User: The target is a bacterial polymer-forming cytoskeletal protein: MSEGNPKGNLFVGAGVTANGTMTAPGLIVIDGAVDGVLNASAIDITRNGIVKGETTATNIRVAGQLMNTSTAHQSLLIEATGEVTGDITYGDLEIQKGGNISGTIISTPPKR
The starting design is a 64-residue minibinder: SPPFEHELEIKNDILTLTRIDTGETLTAPDPTVRARGGTIRLRLDNGKVIVVEFKDGKMIVTEQ

This is the structural model for those sequences.
């Protein structure tokens, strides 16, 4: 988590369960559980993070679990501990060895 | 390139890639995956790179 970031950021810490729509112009970091809609410039789902519902960002990094529907306009990175399931739309996709994915993938041209 | 749609699964250290409209299927041991547009690159532990492209209604698989 970056100190002094002036853009609107959101952090959902370990042990937190959140439901609903969450929108941040900057970074959303999920270290807890979210069921709902996430919109941000970047979304970082940590090893402890569990997200289900609809997730949309320019860049998404997953070390935990991301379920249902996800859209990364530019890049989706699934780290070695990460698991992504459901309908997945991306510009670029990288899955590190150990990372898991299951579902329908749709590649679109990268966006700015 | 138009969007393409595939089933992708990594389970039990095996990647399975299935083209939805034809059922064509490719399997590989658990690779590092990079995908952009209609091209999927699979890097295996032995350094081998497999490139999968979708052209003219066919899955084209090449080893680099």
């Amino acid at each position: 988590m970056s100190e002094g970031n002036p853009k609107g950021n959101l952090f959902v810490g370990a042990g937190v369960t959140a439901n609903g729509t969450m929108t941040a112009p900057g970074l959303i970091v999920i270290d807890g559980a979210v069921d709902g809609v996430l919109n941000a410039s970047a979304i970082d789902i940590t090893r402890n993070g569990i997200v289900k519902g609809e997730t949309t960002a320019t860049n998404i990094r997953v070390a935990g679990q991301l379920m249902n529907t996800s859209t990364a306009h530019q890049s989706l990175l699934i780290e070695a501990t990460g698991e992504v399931t459901g309908d997945i739309t991306y510009g670029d996709l990288e899955i590190q060895k150990g990372g898991n994915i299951s579902g329908t993938i749709i590649s679109t041209p990268p966006k700015r | 390139s138009p969007p393409f749609e595939h089933e992708l699964e990594i389970k039990n250290d095996i990647l399975t890639l299935t083209r939805i409209d034809t059922g064509e299927t490719l399997t590989a041991p658990d690779p590092t995956v990079r995908a952009r547009g209609g091209t999927i690159r699979l890097r295996l532990d032995n350094g081998k790179v497999i490139v999968v492209e979708f052209k003219d209604g066919k899955m084209i698989v090449t080893e680099q």
How does it sit on the target?

Expert: It pairs with target strands through backbone hydrogen bonds. The binder's first strand runs along target I101 to S107, and its fourth along L93 to I95. Binder L8, I10, V33 and A35 rest on hydrophobic side chains, while R34, R36 and D45 form salt bridges with target E94, D92 and K97, respectively. Throughout, residues numbered 90 or higher are the target's, and the rest are the binder's. All structures and binding outcomes here are computed, with no affinity measurements behind them.

User: What does D45K do?

Expert: D45, in a loop, lies against K97 and forms a salt bridge with it. The change is predicted to weaken binding. K45 puts a positive charge near K97, probably turning attraction into repulsion.

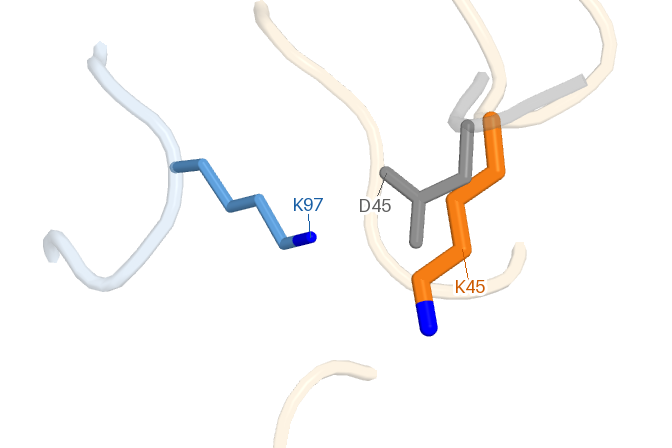
D45K beside target K97, with the old side chain gray, the new one orange and target residues blue. Throughout, dashed lines are the polar contacts of just the one model drawn; the text follows the consensus of the predictions, so the two can differ.

User: And H6E?

Expert: H6, in the first strand, touches I105 and pairs with its backbone. Glutamate here is predicted to strengthen binding, making this the best design so far. E6 keeps both interactions and G37 loses a hydrogen bond to S107, so the contacts do not explain the gain.

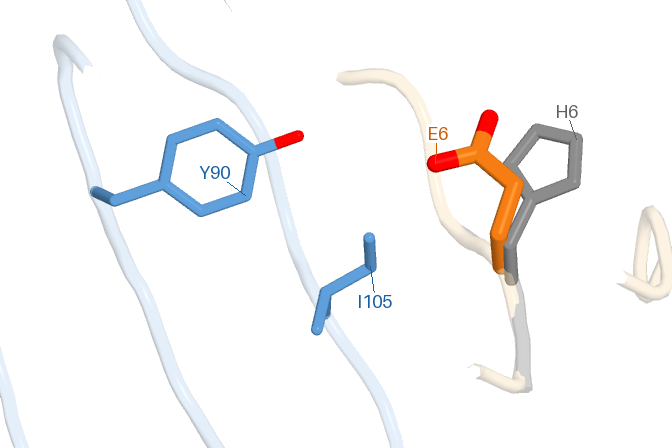
H6E with target Y90 and I105.

User: What about adding P29K and P31V?

Expert: Neither P29, in the third strand, nor P31, in a loop, has a steady target contact. Together the changes are predicted to strengthen binding, and both are kept. K29 stays clear of the target, V31 grazes K97, and D30 loses a salt bridge to K97. Removing the prolines may relax the backbone, though neither change can be credited alone.

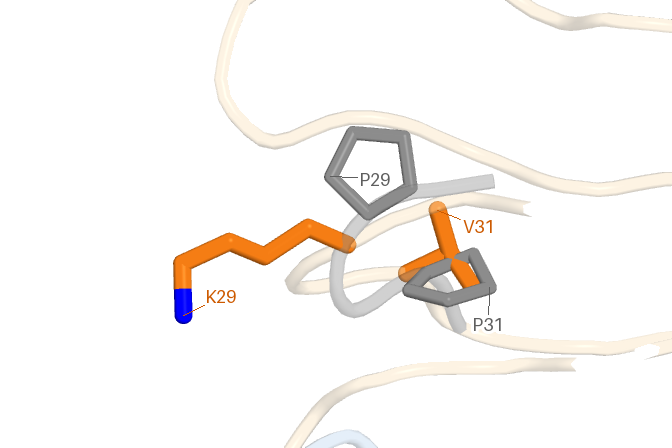
P29K and P31V, with no target residue near enough to draw.

User: How do E7Q and R36E fare?

Expert: E7 rests on T104 and hydrogen-bonds to it, while R36 forms a salt bridge with D92. Predicted binding weakens relative to the best design so far. Q7 shifts to the G103 backbone, and E36 brings a negative charge near D92. Repulsion is a plausible cause, but Q7 may contribute.

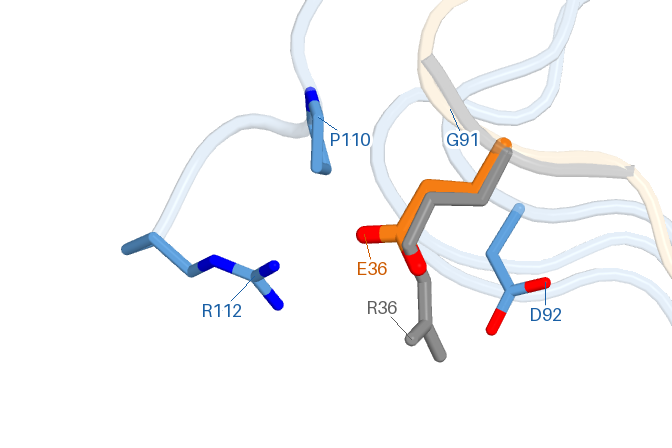
R36E with target G91, D92, P110 and R112.

User: What happens with E5M and V33M?

Expert: E5 lies against T104 and I106, and V33 against I95, whose backbone it pairs with. This design is predicted to weaken binding sharply. M5 touches only I106. M33 keeps its contacts, but R34 comes away from E94 and A35 from L93, while T32 meets Q96 and K97. The longer side chain at 33 may displace the fourth strand, though its effect is not isolated.

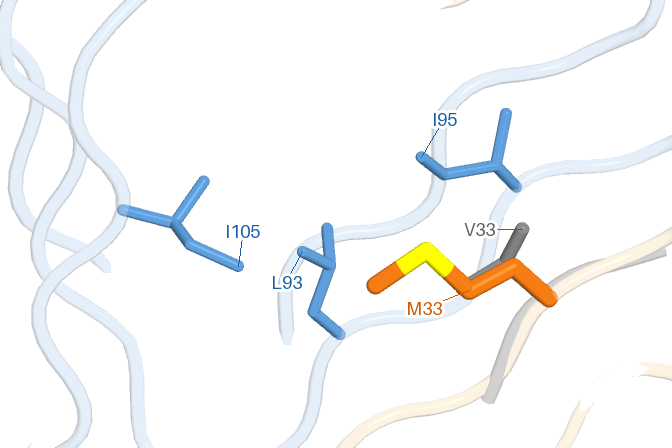
V33M with target L93, I95 and I105.

User: And D30H?

Expert: D30, in a loop, only brushes K97. Replacing it is predicted to weaken binding greatly. H30 has no steady target contact. Losing a negative charge near K97 may matter, but so faint a contact hardly explains the size of the drop.

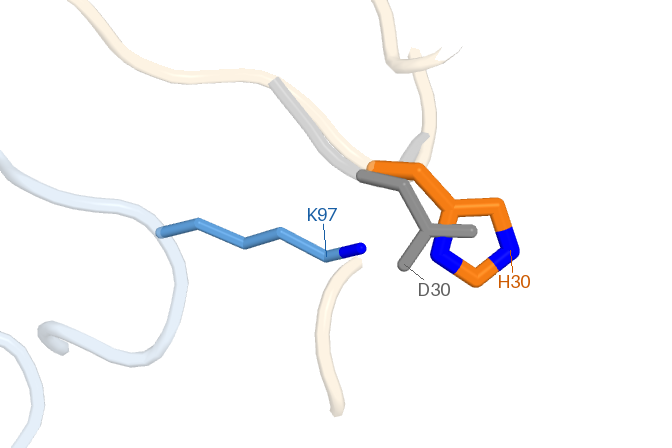
D30H with target K97.

User: What do P3V and R34E do?

Expert: P3 grazes I106, S107 and P109. R34 now lies against D92 and E94, with a salt bridge to D92. Predicted binding is essentially unchanged, and neither change is kept. V3 touches T108, E34 sits near the like-charged E94, and R36 settles against D92. Gains and losses may cancel.

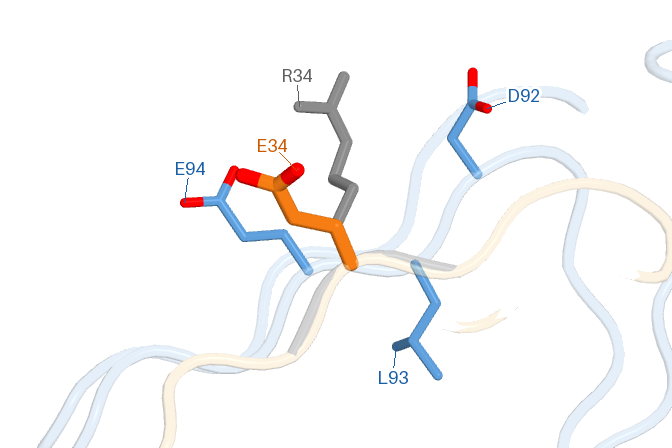
R34E with target D92, L93 and E94.

User: How about E6Y with I10P?

Expert: E6 touches and pairs with I105. I10 nestles against I95 and I101 and pairs with the I101 backbone. The changes are predicted to weaken binding severely, and the binder has no reliable placement. Proline lacks the amide hydrogen used in strand pairing, making it the likelier culprit, although Y6 is not tested alone.

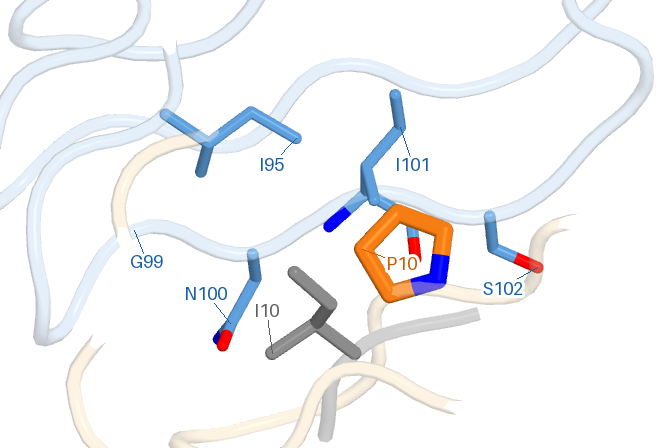
I10P laid onto the earlier design's pose, with target I95, G99, N100, I101 and S102.

User: What about P3Y and E7K?

Expert: P3 has only glancing contacts with I106, S107 and P109, and E7 hydrogen-bonds to T104. The pair is predicted to strengthen binding and joins the best design so far. Y3 rests on I106, while K7 merely skims G103 and T104. The ring's added hydrophobic surface may help, but so may the reversed charge.

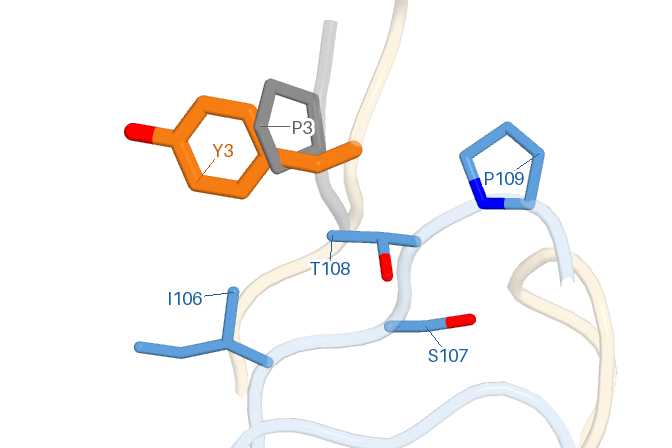
P3Y with target I106, S107, T108 and P109.

User: And I10Y with V33E?

Expert: I10 and V33 both lie against I95, and I10 also against I101. Binding is predicted to weaken drastically, with no dependable pose. Tyrosine may crowd this hydrophobic patch, and glutamate would bring a charge into it; either could be responsible.

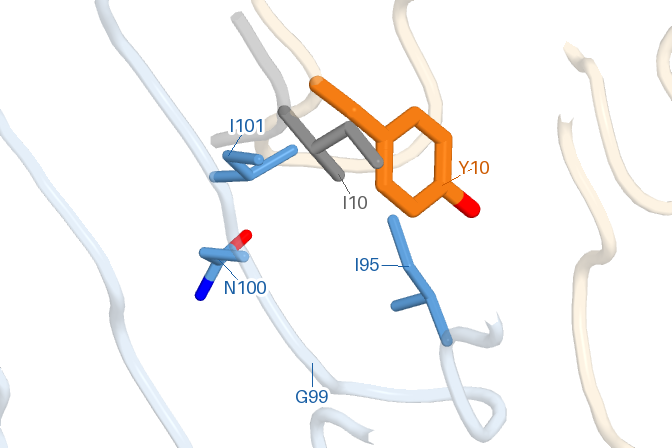
I10Y with target I95, G99, N100 and I101.

User: What comes of L8S and R36E?

Expert: L8 sits against I101 and I105 and pairs with the G103 backbone, while R36 bridges to D92. This design is predicted to weaken binding heavily, leaving its placement uncertain. The earlier design with R36E loses less, which suggests that swapping leucine for small, polar serine removes important packing.

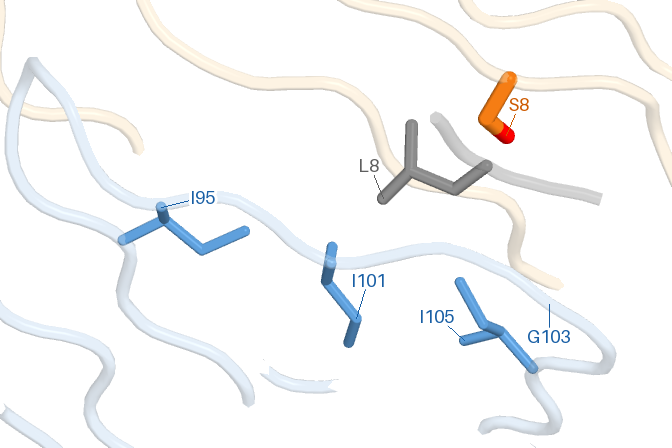
L8S with target I95, I101, G103 and I105.

User: What do E6Y and I10P do now that Y3 and K7 are present?

Expert: E6 still pairs with I105, and I10 with I101, beside I95. Again the changes are predicted to weaken binding severely, and no credible pose emerges. Y3 and K7 apparently cannot offset the likely break in strand pairing.

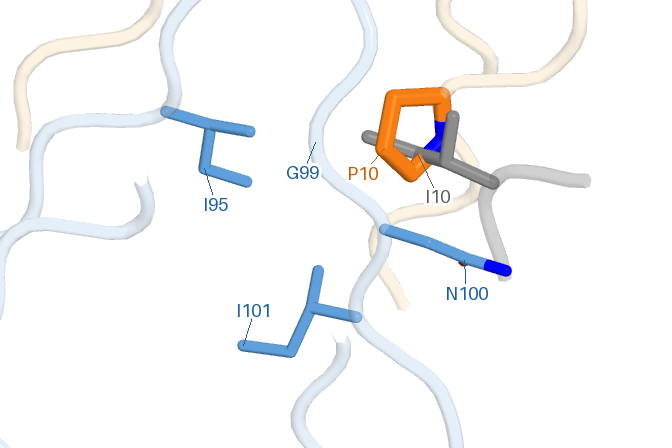
I10P with target I95, G99, N100 and I101.

User: How do F4R and K7E fare?

Expert: F4 rests on S107 and pairs with its backbone, while K7 skims G103 and T104. Together they are predicted to weaken binding. R4 loses the pairing and only grazes I105 to S107, and E7 touches as lightly as K7. A loosened strand end may be the cause, though the charge at 7 could also count.

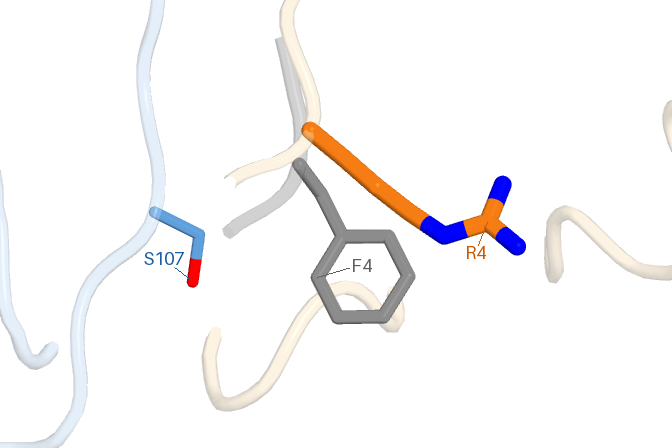
F4R with target S107.

User: What about E5K and N46S?

Expert: E5 lies against T104 and I106, and N46, in a loop, has no steady target contact. The design is predicted to strengthen binding, so both changes carry forward. K5 touches the same residues, and S46 stays clear. Nearby, P2 meets I106, and Y3 touches S107 and pairs with its backbone, so longer strand pairing may explain the gain.

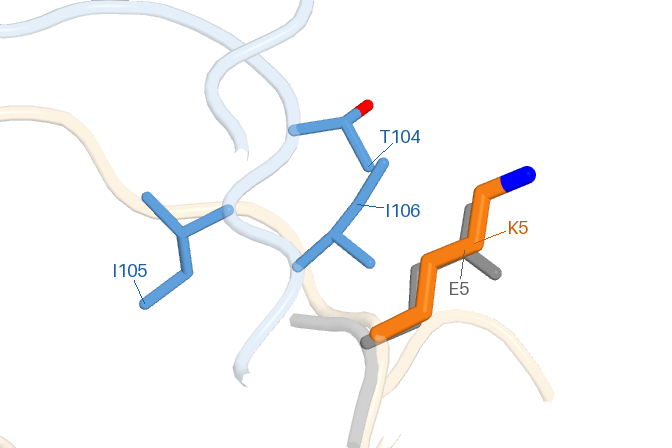
E5K with target T104, I105 and I106.

User: And F4Y with E9M?

Expert: F4 now lies against I105 and S107, still pairing with S107, while E9 brushes I101 and S102. A large weakening of binding is predicted. M9 touches just as lightly. Y4 keeps S107 but leaves I105, which E6 now touches, and P2 and Y3 lose their hold on I106 and S107. The strand end seems to shift, and either change could drive that.

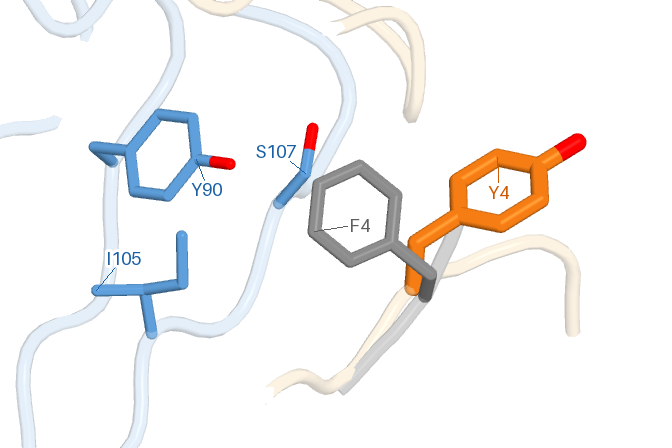
F4Y with target Y90, I105 and S107.

User: What if F4Y comes with R36E?

Expert: F4 touches I105 and S107, and R36 bridges to D92. This combination is predicted to weaken binding. Y4 keeps those contacts and adds packing and a hydrogen bond with Y90, and T32 reaches Q96. However, E36 presses against the like-charged D92, which may outweigh those additions.

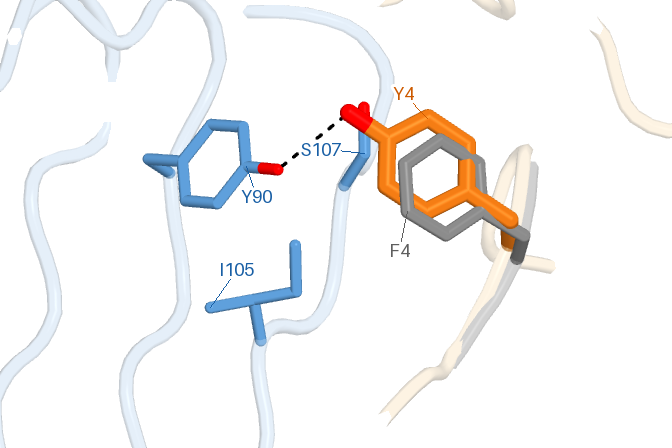
F4Y with target Y90, I105 and S107.

User: What does K5E do by itself?

Expert: K5 rests on T104 and I106. Restoring glutamate is predicted to weaken binding sharply. E5 touches the same residues, but P2 leaves I106, and Y3 loses P109 and its pairing with S107. New contacts of Y3 with I106 and G38 with S107 apparently do not compensate. Since S46 remains, this points to K5 as the source of the earlier gain.

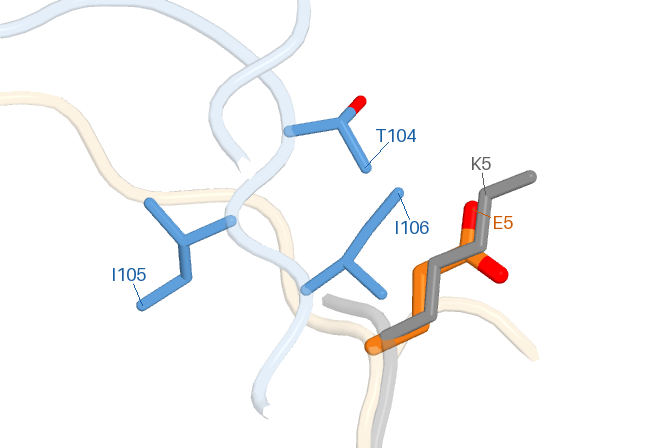
K5E with target T104, I105 and I106.

User: And K5L?

Expert: The starting point is again K5 against T104 and I106. Leucine is also predicted to weaken binding greatly. L5 keeps those contacts, yet P2 loses I106 and Y3 loses S107. Simply avoiding a negative charge thus seems insufficient. Lysine appears to support the longer pairing, though its own contacts do not show how.

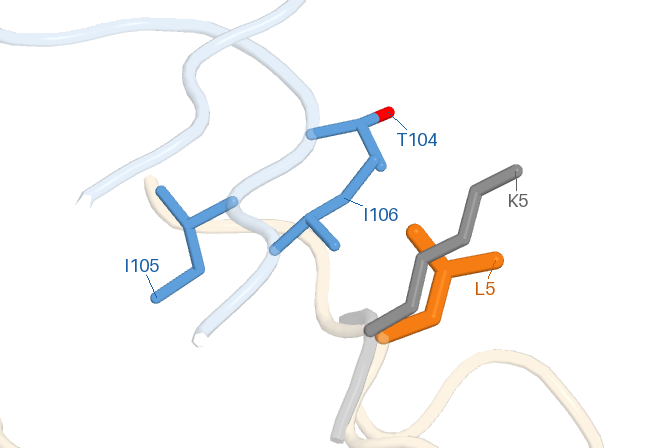
K5L with target T104, I105 and I106.

User: Which design is best overall?

Expert: The one carrying P3Y, E5K, H6E, E7K, P29K, P31V and N46S, which has a confidently modelled interface and is predicted to bind far more strongly than the start: SPYFKEKLEIKNDILTLTRIDTGETLTAKDVTVRARGGTIRLRLDSGKVIVVEFKDGKMIVTEQ

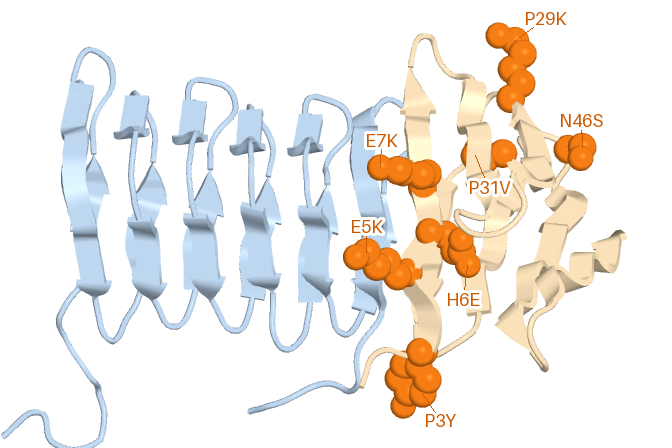
The final complex, with the target pale blue, the binder pale orange and side chains that differ from the start as orange spheres.

User: What does this target want from a binder?

Expert: The predictions favor backbone pairing along both target strands, with hydrophobic L8, I10, V33 and A35 covering target L93, I95, I101 and I105. Near target T104 to P109, they favor Y3, F4 and especially lysine at 5, with glutamate at 6. They also favor complementary charges: R36 by target D92, and D45 and D30 near target K97. Position 34 seems more tolerant.

They disfavor lysine at 45, histidine at 30, and glutamate or leucine at 5. On evidence from paired changes only, they also argue against proline or tyrosine at 10, serine at 8, methionine or glutamate at 33, arginine at 4 and glutamate at 36.